# Mutations in a minibinder against a Mucilaginibacter transcriptional regulator

The surface covered on the target, a Mucilaginibacter transcriptional regulator, was largely helical, with nonpolar side chains flanked by polar and charged ones. The 83-residue binder met it with two helices and their connecting loop. All structures were computed, and every binding outcome is a prediction drawn from them.

Target sequence: MSEIKHITDFFGQAQADKRLGRVHLSLCMALSTYWQANHCRMPFRVTRKRLMELARIYSTATYHKCIKEMVAFGYIEYKPNYNYYKGTQVRLLSLN

Starting binder: MEELKKMLKALEFVLEDDFNFDVSYGLLSLGIAALEEYKSSKAEKKVLKRFAKNSKEKSKYEGGIKKDLKVIIKALKEAIESE

The two are predicted to dock like this:
Amino acid sequence: MSEIKHITDFFGQAQADKRLGRVHLSLCMALSTYWQANHCRMPFRVTRKRLMELARIYSTATYHKCIKEMVAFGYIEYKPNYNYYKGTQVRLLSLN
Amino acid sequence: MEELKKMLKALEFVLEDDFNFDVSYGLLSLGIAALEEYKSSKAEKKVLKRFAKNSKEKSKYEGGIKKDLKVIIKALKEAIESE
């Protein structure tokens, strides 16, 4: 499957999901920027601070709520890592 | 075709919500790639040329990012209509 088909399916499903609001969509756009920076490969490493800046999320509570919802609804895998060198890893999921 | 519609909505969201340059640049790149993969157009070639030229000096491109987003949005709409 092409990278474009994967990311357009991801955007399209999120855009159509009435459980997701504007903040979730902003997070999706920010995550796509990380994905591209990682040569369209998965998983990719994020930092909370930078992801919040890109998504314009100003509250840590809001950030974690949105992340939990995106995980629960099957949009992403989000693996915080206690190993300092591995960091937080994210995978964008296809929602068949 | 459906891929172009999904990409169009994503670019419209980023443009209308006035996202920062880094996100706008990323979505512009995705829009160009979608047009190249599913439908080629003359408008995408002009933007691709500017995009490639400015990849080395992004600060010089910042003022043009919204203009190029609008060009690619128009190209996506035209590609969708031609189907």

Each round mutated the parent, the best binder so far, and was compared with it.

## Round 1: Asn20→Pro and Gly26→Ser

The predicted outcome of Asn20→Pro with Gly26→Ser was a gain of affinity. In the binder's loop, Pro20 traded a hydrogen bond to the target Leu54 backbone for packing against target Leu54 and Arg56. In helix 2, Ser26 added contact with target Thr33 and hydrogen-bonded to target Gln36, previously bonded through the backbone. Both mutations were carried forward.

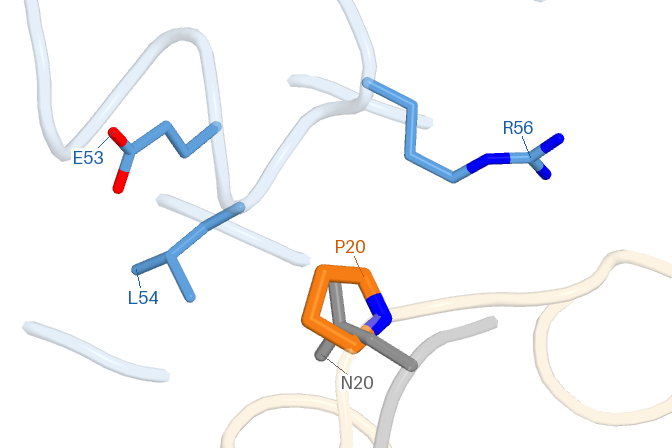
Asn20→Pro near target Glu53, Leu54 and Arg56, with the old side chain gray, the new one orange and target residues blue. Here and below, any dashes link polar atoms that lie close in one sampled model; the text counts only contacts that most of the models share.

## Round 2: Glu3→Met and Leu30→Val

Modelling indicated that Glu3→Met with Leu30→Val weakened the interface. In helix 1, Met3 gave up a salt bridge to target Lys5, while the shorter Val30 in helix 2 no longer reached target Phe11 or Gln36. Both touched target Ile4 instead, apparently a poor exchange.

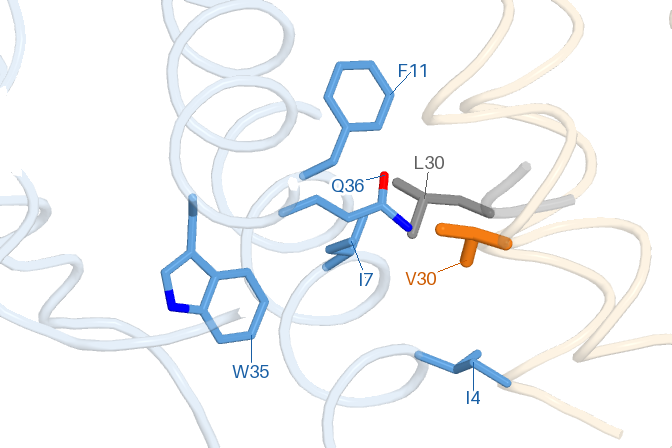
Leu30→Val near target Ile4, Ile7, Phe11, Trp35 and Gln36.

## Round 3: Pro20→Arg and Ser26→Gly

With Pro20→Arg and Ser26→Gly, the modelled interaction lost strength against the parent. Arg20 abandoned proline's packing and brought a positive charge near target Arg50, probably causing repulsion. Gly26 lost contact with target Thr33, keeping only a backbone bond to target Gln36.

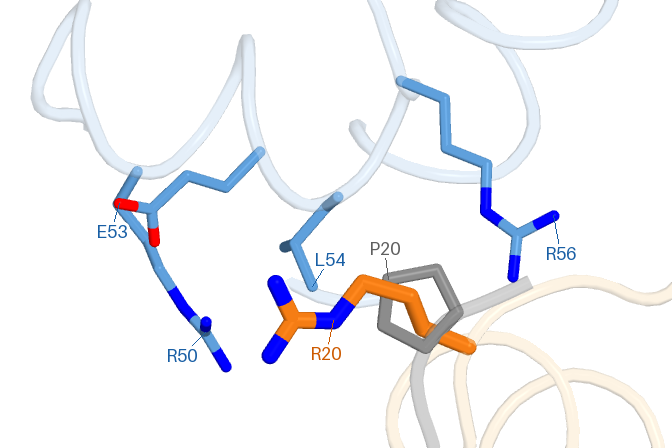
Pro20→Arg near target Arg50, Glu53, Leu54 and Arg56.

## Round 4: Ala10→Met and Phe19→Met

A binder carrying Ala10→Met and Phe19→Met was predicted to hold the target about as tightly as the parent. Met10 in helix 1 added target Thr8 to its contacts with target Phe11 and Met29, and Met19 in the loop reached beyond target Ser26 to Met29. Losses at binder Glu3 and Lys6 may have offset this. The parent was retained.

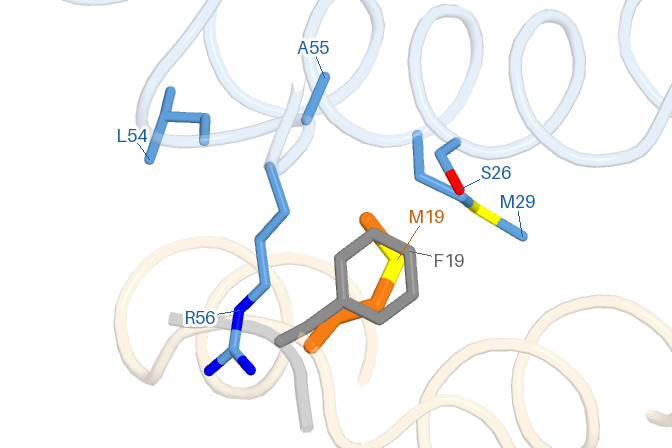
Phe19→Met near target Ser26, Met29, Leu54, Ala55 and Arg56.

## Round 5: Lys6→Asn and Phe19→Met

Given Lys6→Asn and Phe19→Met, the variant was expected to surpass the parent in binding. Asn6 in helix 1 lost a salt bridge to target Asp9 and a backbone bond to target Gln15, but hydrogen-bonded to the target Thr8 backbone. Met19 again reached target Met29. Comparison with round 4 suggested that the short, polar Asn6 helped, although it was never tested alone. This variant became the parent.

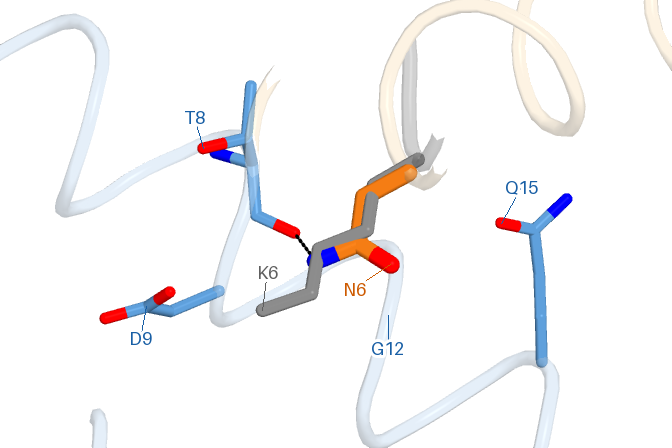
Lys6→Asn near target Thr8, Asp9, Gly12 and Gln15.

## Round 6: Ala10→His and Val23→Tyr

Once Ala10→His and Val23→Tyr were introduced, predicted binding became far weaker. The complex could not be modelled reliably, leaving the new contacts unknown. Both original residues had rested on target Met29, with Val23 in helix 2 also touching target Leu54, so the rings may have crowded this patch.

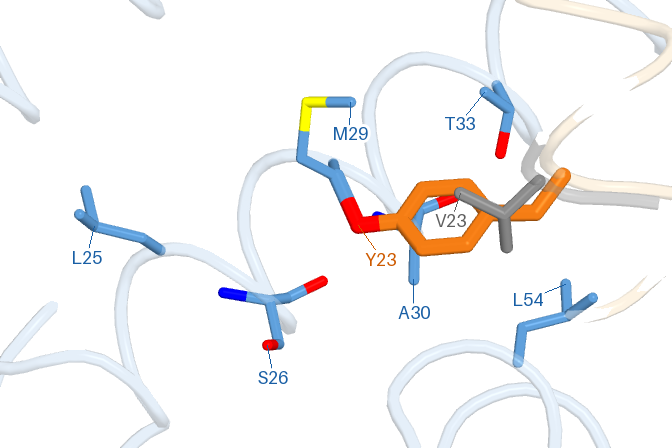
Val23→Tyr near target Leu25, Ser26, Met29, Ala30, Thr33 and Leu54.

## Round 7: Phe13→Trp and Asp22→Tyr

For Phe13→Trp with Asp22→Tyr, the prediction was a loss of affinity. Trp13 in helix 1 kept phenylalanine's contacts with target Arg22, Leu25, Ser26 and Met29, but binder Met19 lost contact with that methionine. Tyr22 in helix 2 forfeited a salt bridge to target Arg50 and only grazed the surface. Either bulky ring could have fitted poorly.

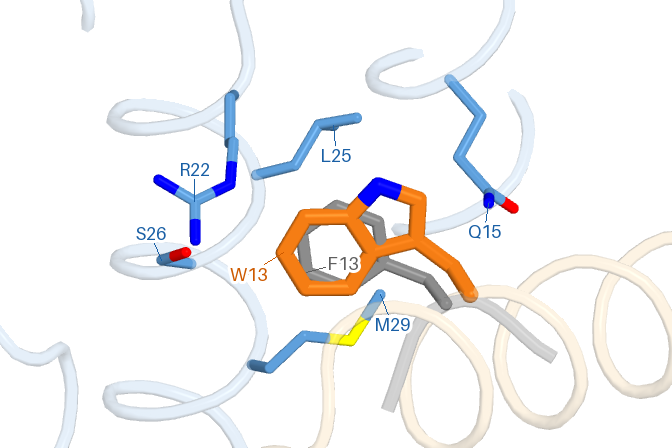
Phe13→Trp near target Gln15, Arg22, Leu25, Ser26 and Met29.

## Round 8: Asp22→Glu and Leu27→Gln

According to the model, Asp22→Glu with Leu27→Gln weakened the interface. Glu22 preserved the salt bridge and added contact with target Leu54. Gln27 in helix 2 gained a hydrogen bond to target Ser32, but replaced leucine with a polar amide against target Phe11 and Met29, a plausible cost.

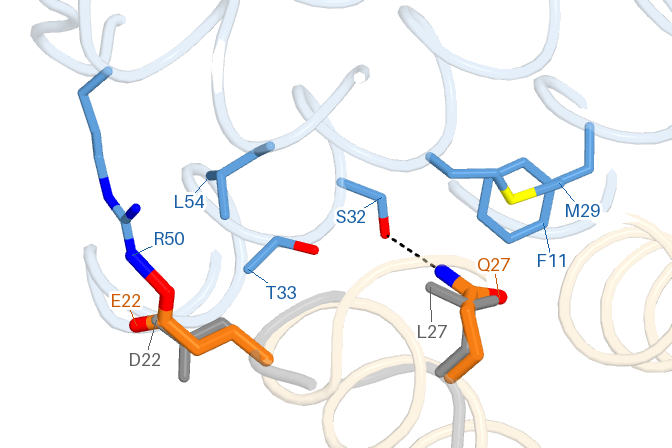
Leu27→Gln and Asp22→Glu near target Phe11, Met29, Ser32, Thr33, Arg50 and Leu54.

## Round 9: Asp17→Asn and Ser26→Tyr

The computed interaction of the Asp17→Asn, Ser26→Tyr variant was weaker than the parent's. At the end of helix 1, neutral Asn17 reduced a salt bridge with target Arg22 to a hydrogen bond and lost bonds to target Ser26 and Arg56. Tyr26 lay against target Ser32, Thr33 and Gln36 without serine's hydrogen bond. The lost polar pairing probably outweighed the added packing.

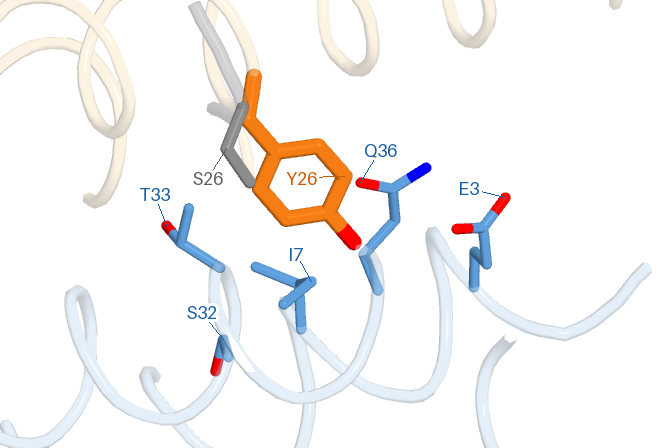
Ser26→Tyr near target Glu3, Ile7, Ser32, Thr33 and Gln36.

## Round 10: Ala10→Ser and Glu37→Lys

With Ala10→Ser and Glu37→Lys in place, the target was expected to be held about equally tightly. The small Ser10 preserved alanine's packing and added a hydrogen bond to target Gln15. Lys37 in helix 2 left target Met1 and merely brushed target Ser2 and Ile4, suggesting a peripheral position. Neither mutation was kept.

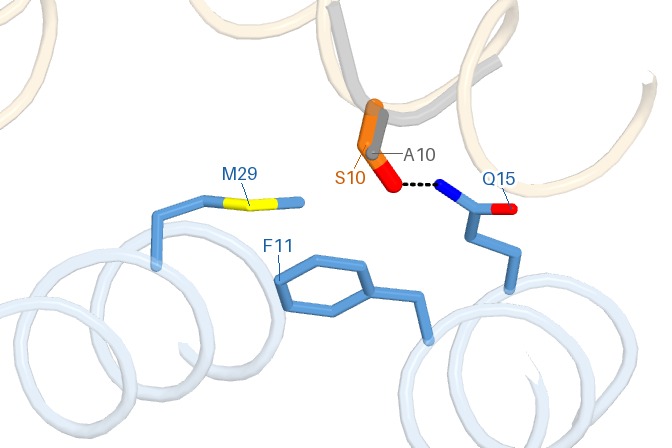
Ala10→Ser near target Phe11, Gln15 and Met29.

## Round 11: Asp22→Glu and Ala33→Lys

Asp22→Glu with Ala33→Lys was predicted to roughly equal the parent, which stayed in place. Glu22 again paired with target Arg50, and Lys33 in helix 2 touched target Ile4 as alanine had. The tolerance of Glu22 here pointed to Gln27 as the likelier liability in round 8.

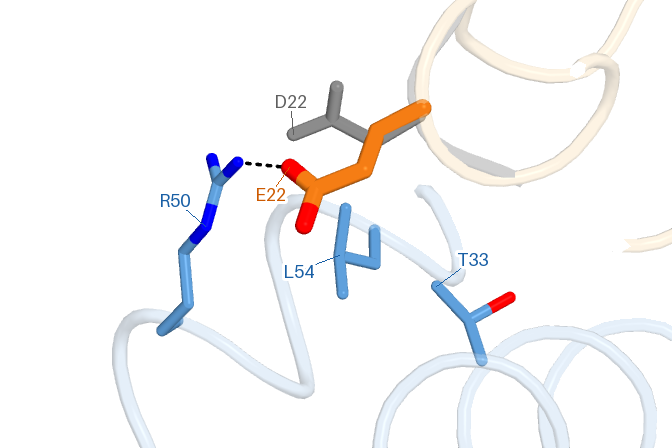
Asp22→Glu near target Thr33, Arg50 and Leu54.

## Round 12: Met7→Tyr and Glu37→Leu

After Met7→Tyr and Glu37→Leu, the design became a much weaker binder in the model. Tyr7 in helix 1 kept target Thr8 but exchanged target Phe11 for Ile4, while Leu37 still touched target Met1. Binder Leu30 also lost target Ile7 and Phe11, and binder Ala33 lost target Ile4, suggesting that the ring disturbed the surrounding nonpolar cluster.

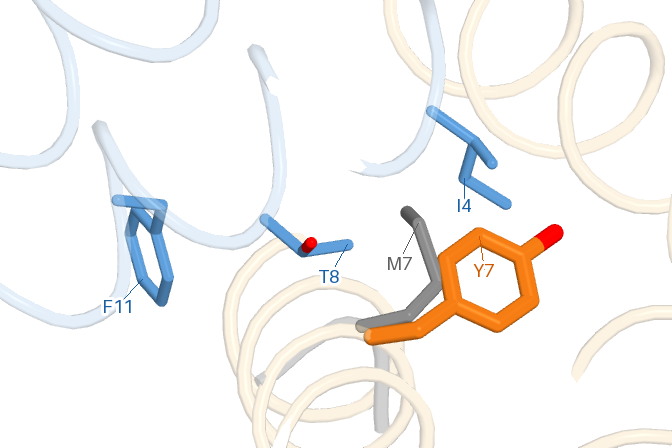
Met7→Tyr near target Ile4, Thr8 and Phe11.

## Round 13: Phe13→Ala and Ser26→Leu

The predicted result of Phe13→Ala with Ser26→Leu was a large loss of affinity. Ala13 scarcely reached the target residues that phenylalanine had covered, probably leaving a gap. Leu26 touched target Ser32 and Thr33 but could not replace serine's hydrogen bond to target Gln36. Binder Asn6 also lost its hold on target Thr8.

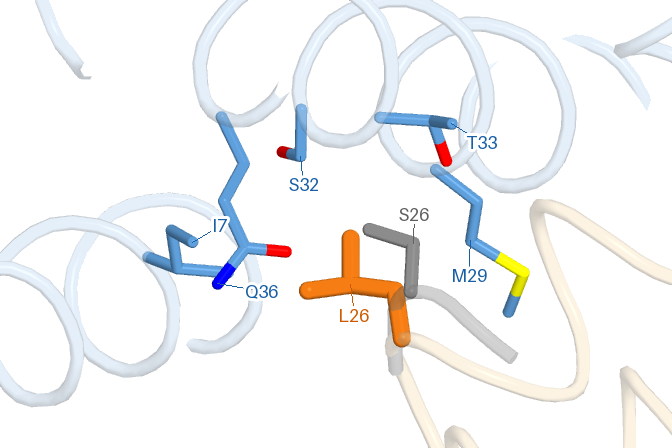
Ser26→Leu near target Ile7, Met29, Ser32, Thr33 and Gln36.

## Round 14: Lys9→Arg and Asp22→Ala

In the model, Lys9→Arg with Asp22→Ala left the interface about as strong as before, and the parent was retained. Arg9 in helix 1 kept a backbone hydrogen bond to target Gln15. Ala22 removed the salt bridge to target Arg50, which therefore seemed dispensable and an unlikely explanation for round 7.

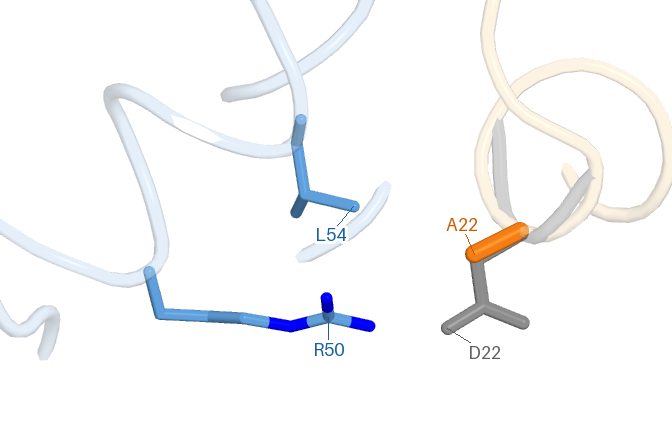
Asp22→Ala near target Arg50 and Leu54.

## Round 15: Phe13→Tyr and Leu30→Arg

The interaction modelled for Phe13→Tyr with Leu30→Arg fell far below the parent's in strength. Tyr13 added hydrogen bonds to target Arg22 and Ser26, and Arg30 to target Ser32 and Gln36. However, Arg30 lost target Phe11, and binder Ala10 and Met19 lost target Met29. The new bonds apparently could not compensate for nonpolar packing.

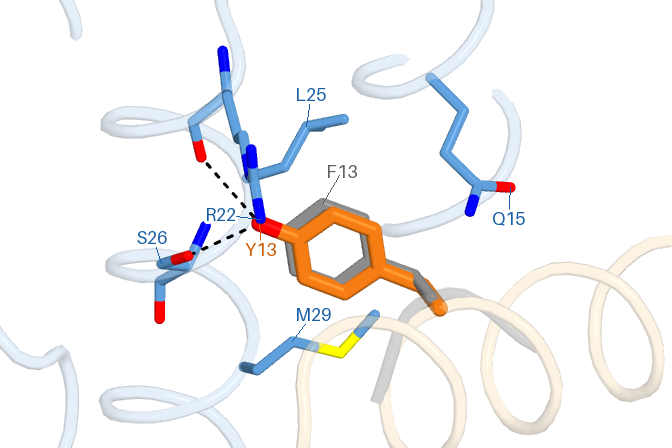
Phe13→Tyr near target Gln15, Arg22, Leu25, Ser26 and Met29.

## Round 16: Glu3→Pro and Ser29→Asp

The variant with Glu3→Pro and Ser29→Asp was expected to grip the target about as firmly as the parent, and was not adopted. Pro3 lost the salt bridge to target Lys5, while Asp29 in helix 2 kept serine's hydrogen bond to target Gln36 and added packing there. That salt bridge thus appeared inessential, making Val30 the likelier cost in round 2.

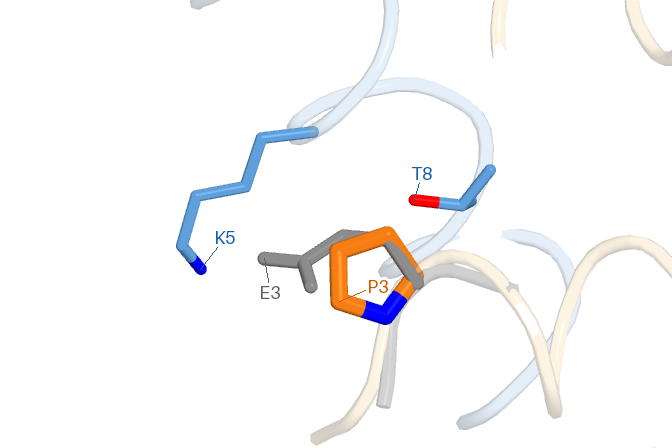
Glu3→Pro near target Lys5 and Thr8.

## Final design and target preferences

The best design came from round 5 and carried Lys6→Asn, Phe19→Met, Asn20→Pro and Gly26→Ser. Its interface was modelled with confidence, and it was predicted to bind more tightly than the starting binder.

Final binder: MEELKNMLKALEFVLEDDMPFDVSYSLLSLGIAALEEYKSSKAEKKVLKRFAKNSKEKSKYEGGIKKDLKVIIKALKEAIESE

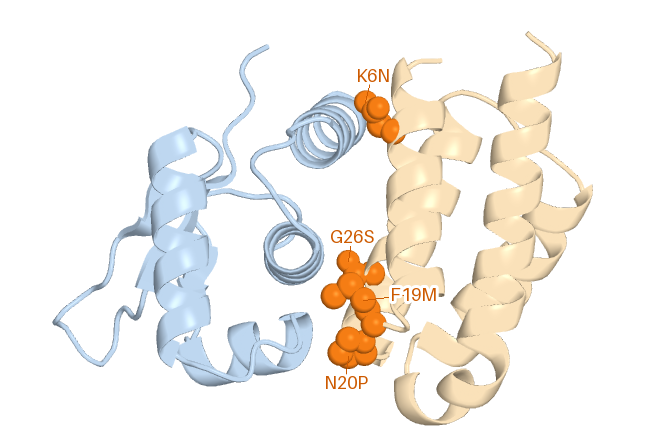
The final complex, with the target pale blue, the binder pale orange and side chains that differ from the start as orange spheres.

Because mutations came in pairs, preferences at single positions remained inferences. The predictions favored nonpolar coverage of target Phe11, Met29 and their neighbors by binder Met7, Phe13, Met19, Val23, Leu27 and Leu30. Around this core, they favored Pro20 against target Leu54 and Arg56, an acidic Asp17 facing target Arg22, and short hydrogen-bonding residues at binder positions 6 and 26, facing target Thr8 and Gln36.

Binder positions 3, 9, 22, 29, 33 and 37 accepted some substitutions, and position 10 tolerated serine or methionine. The predictions disfavored variants with rings at binder positions 7, 10, 22 or 23, any tested replacement of Phe13, bulk at 26, polar groups at 27 or 30, a shorter side chain at 30, or a positive charge at 20 near target Arg50.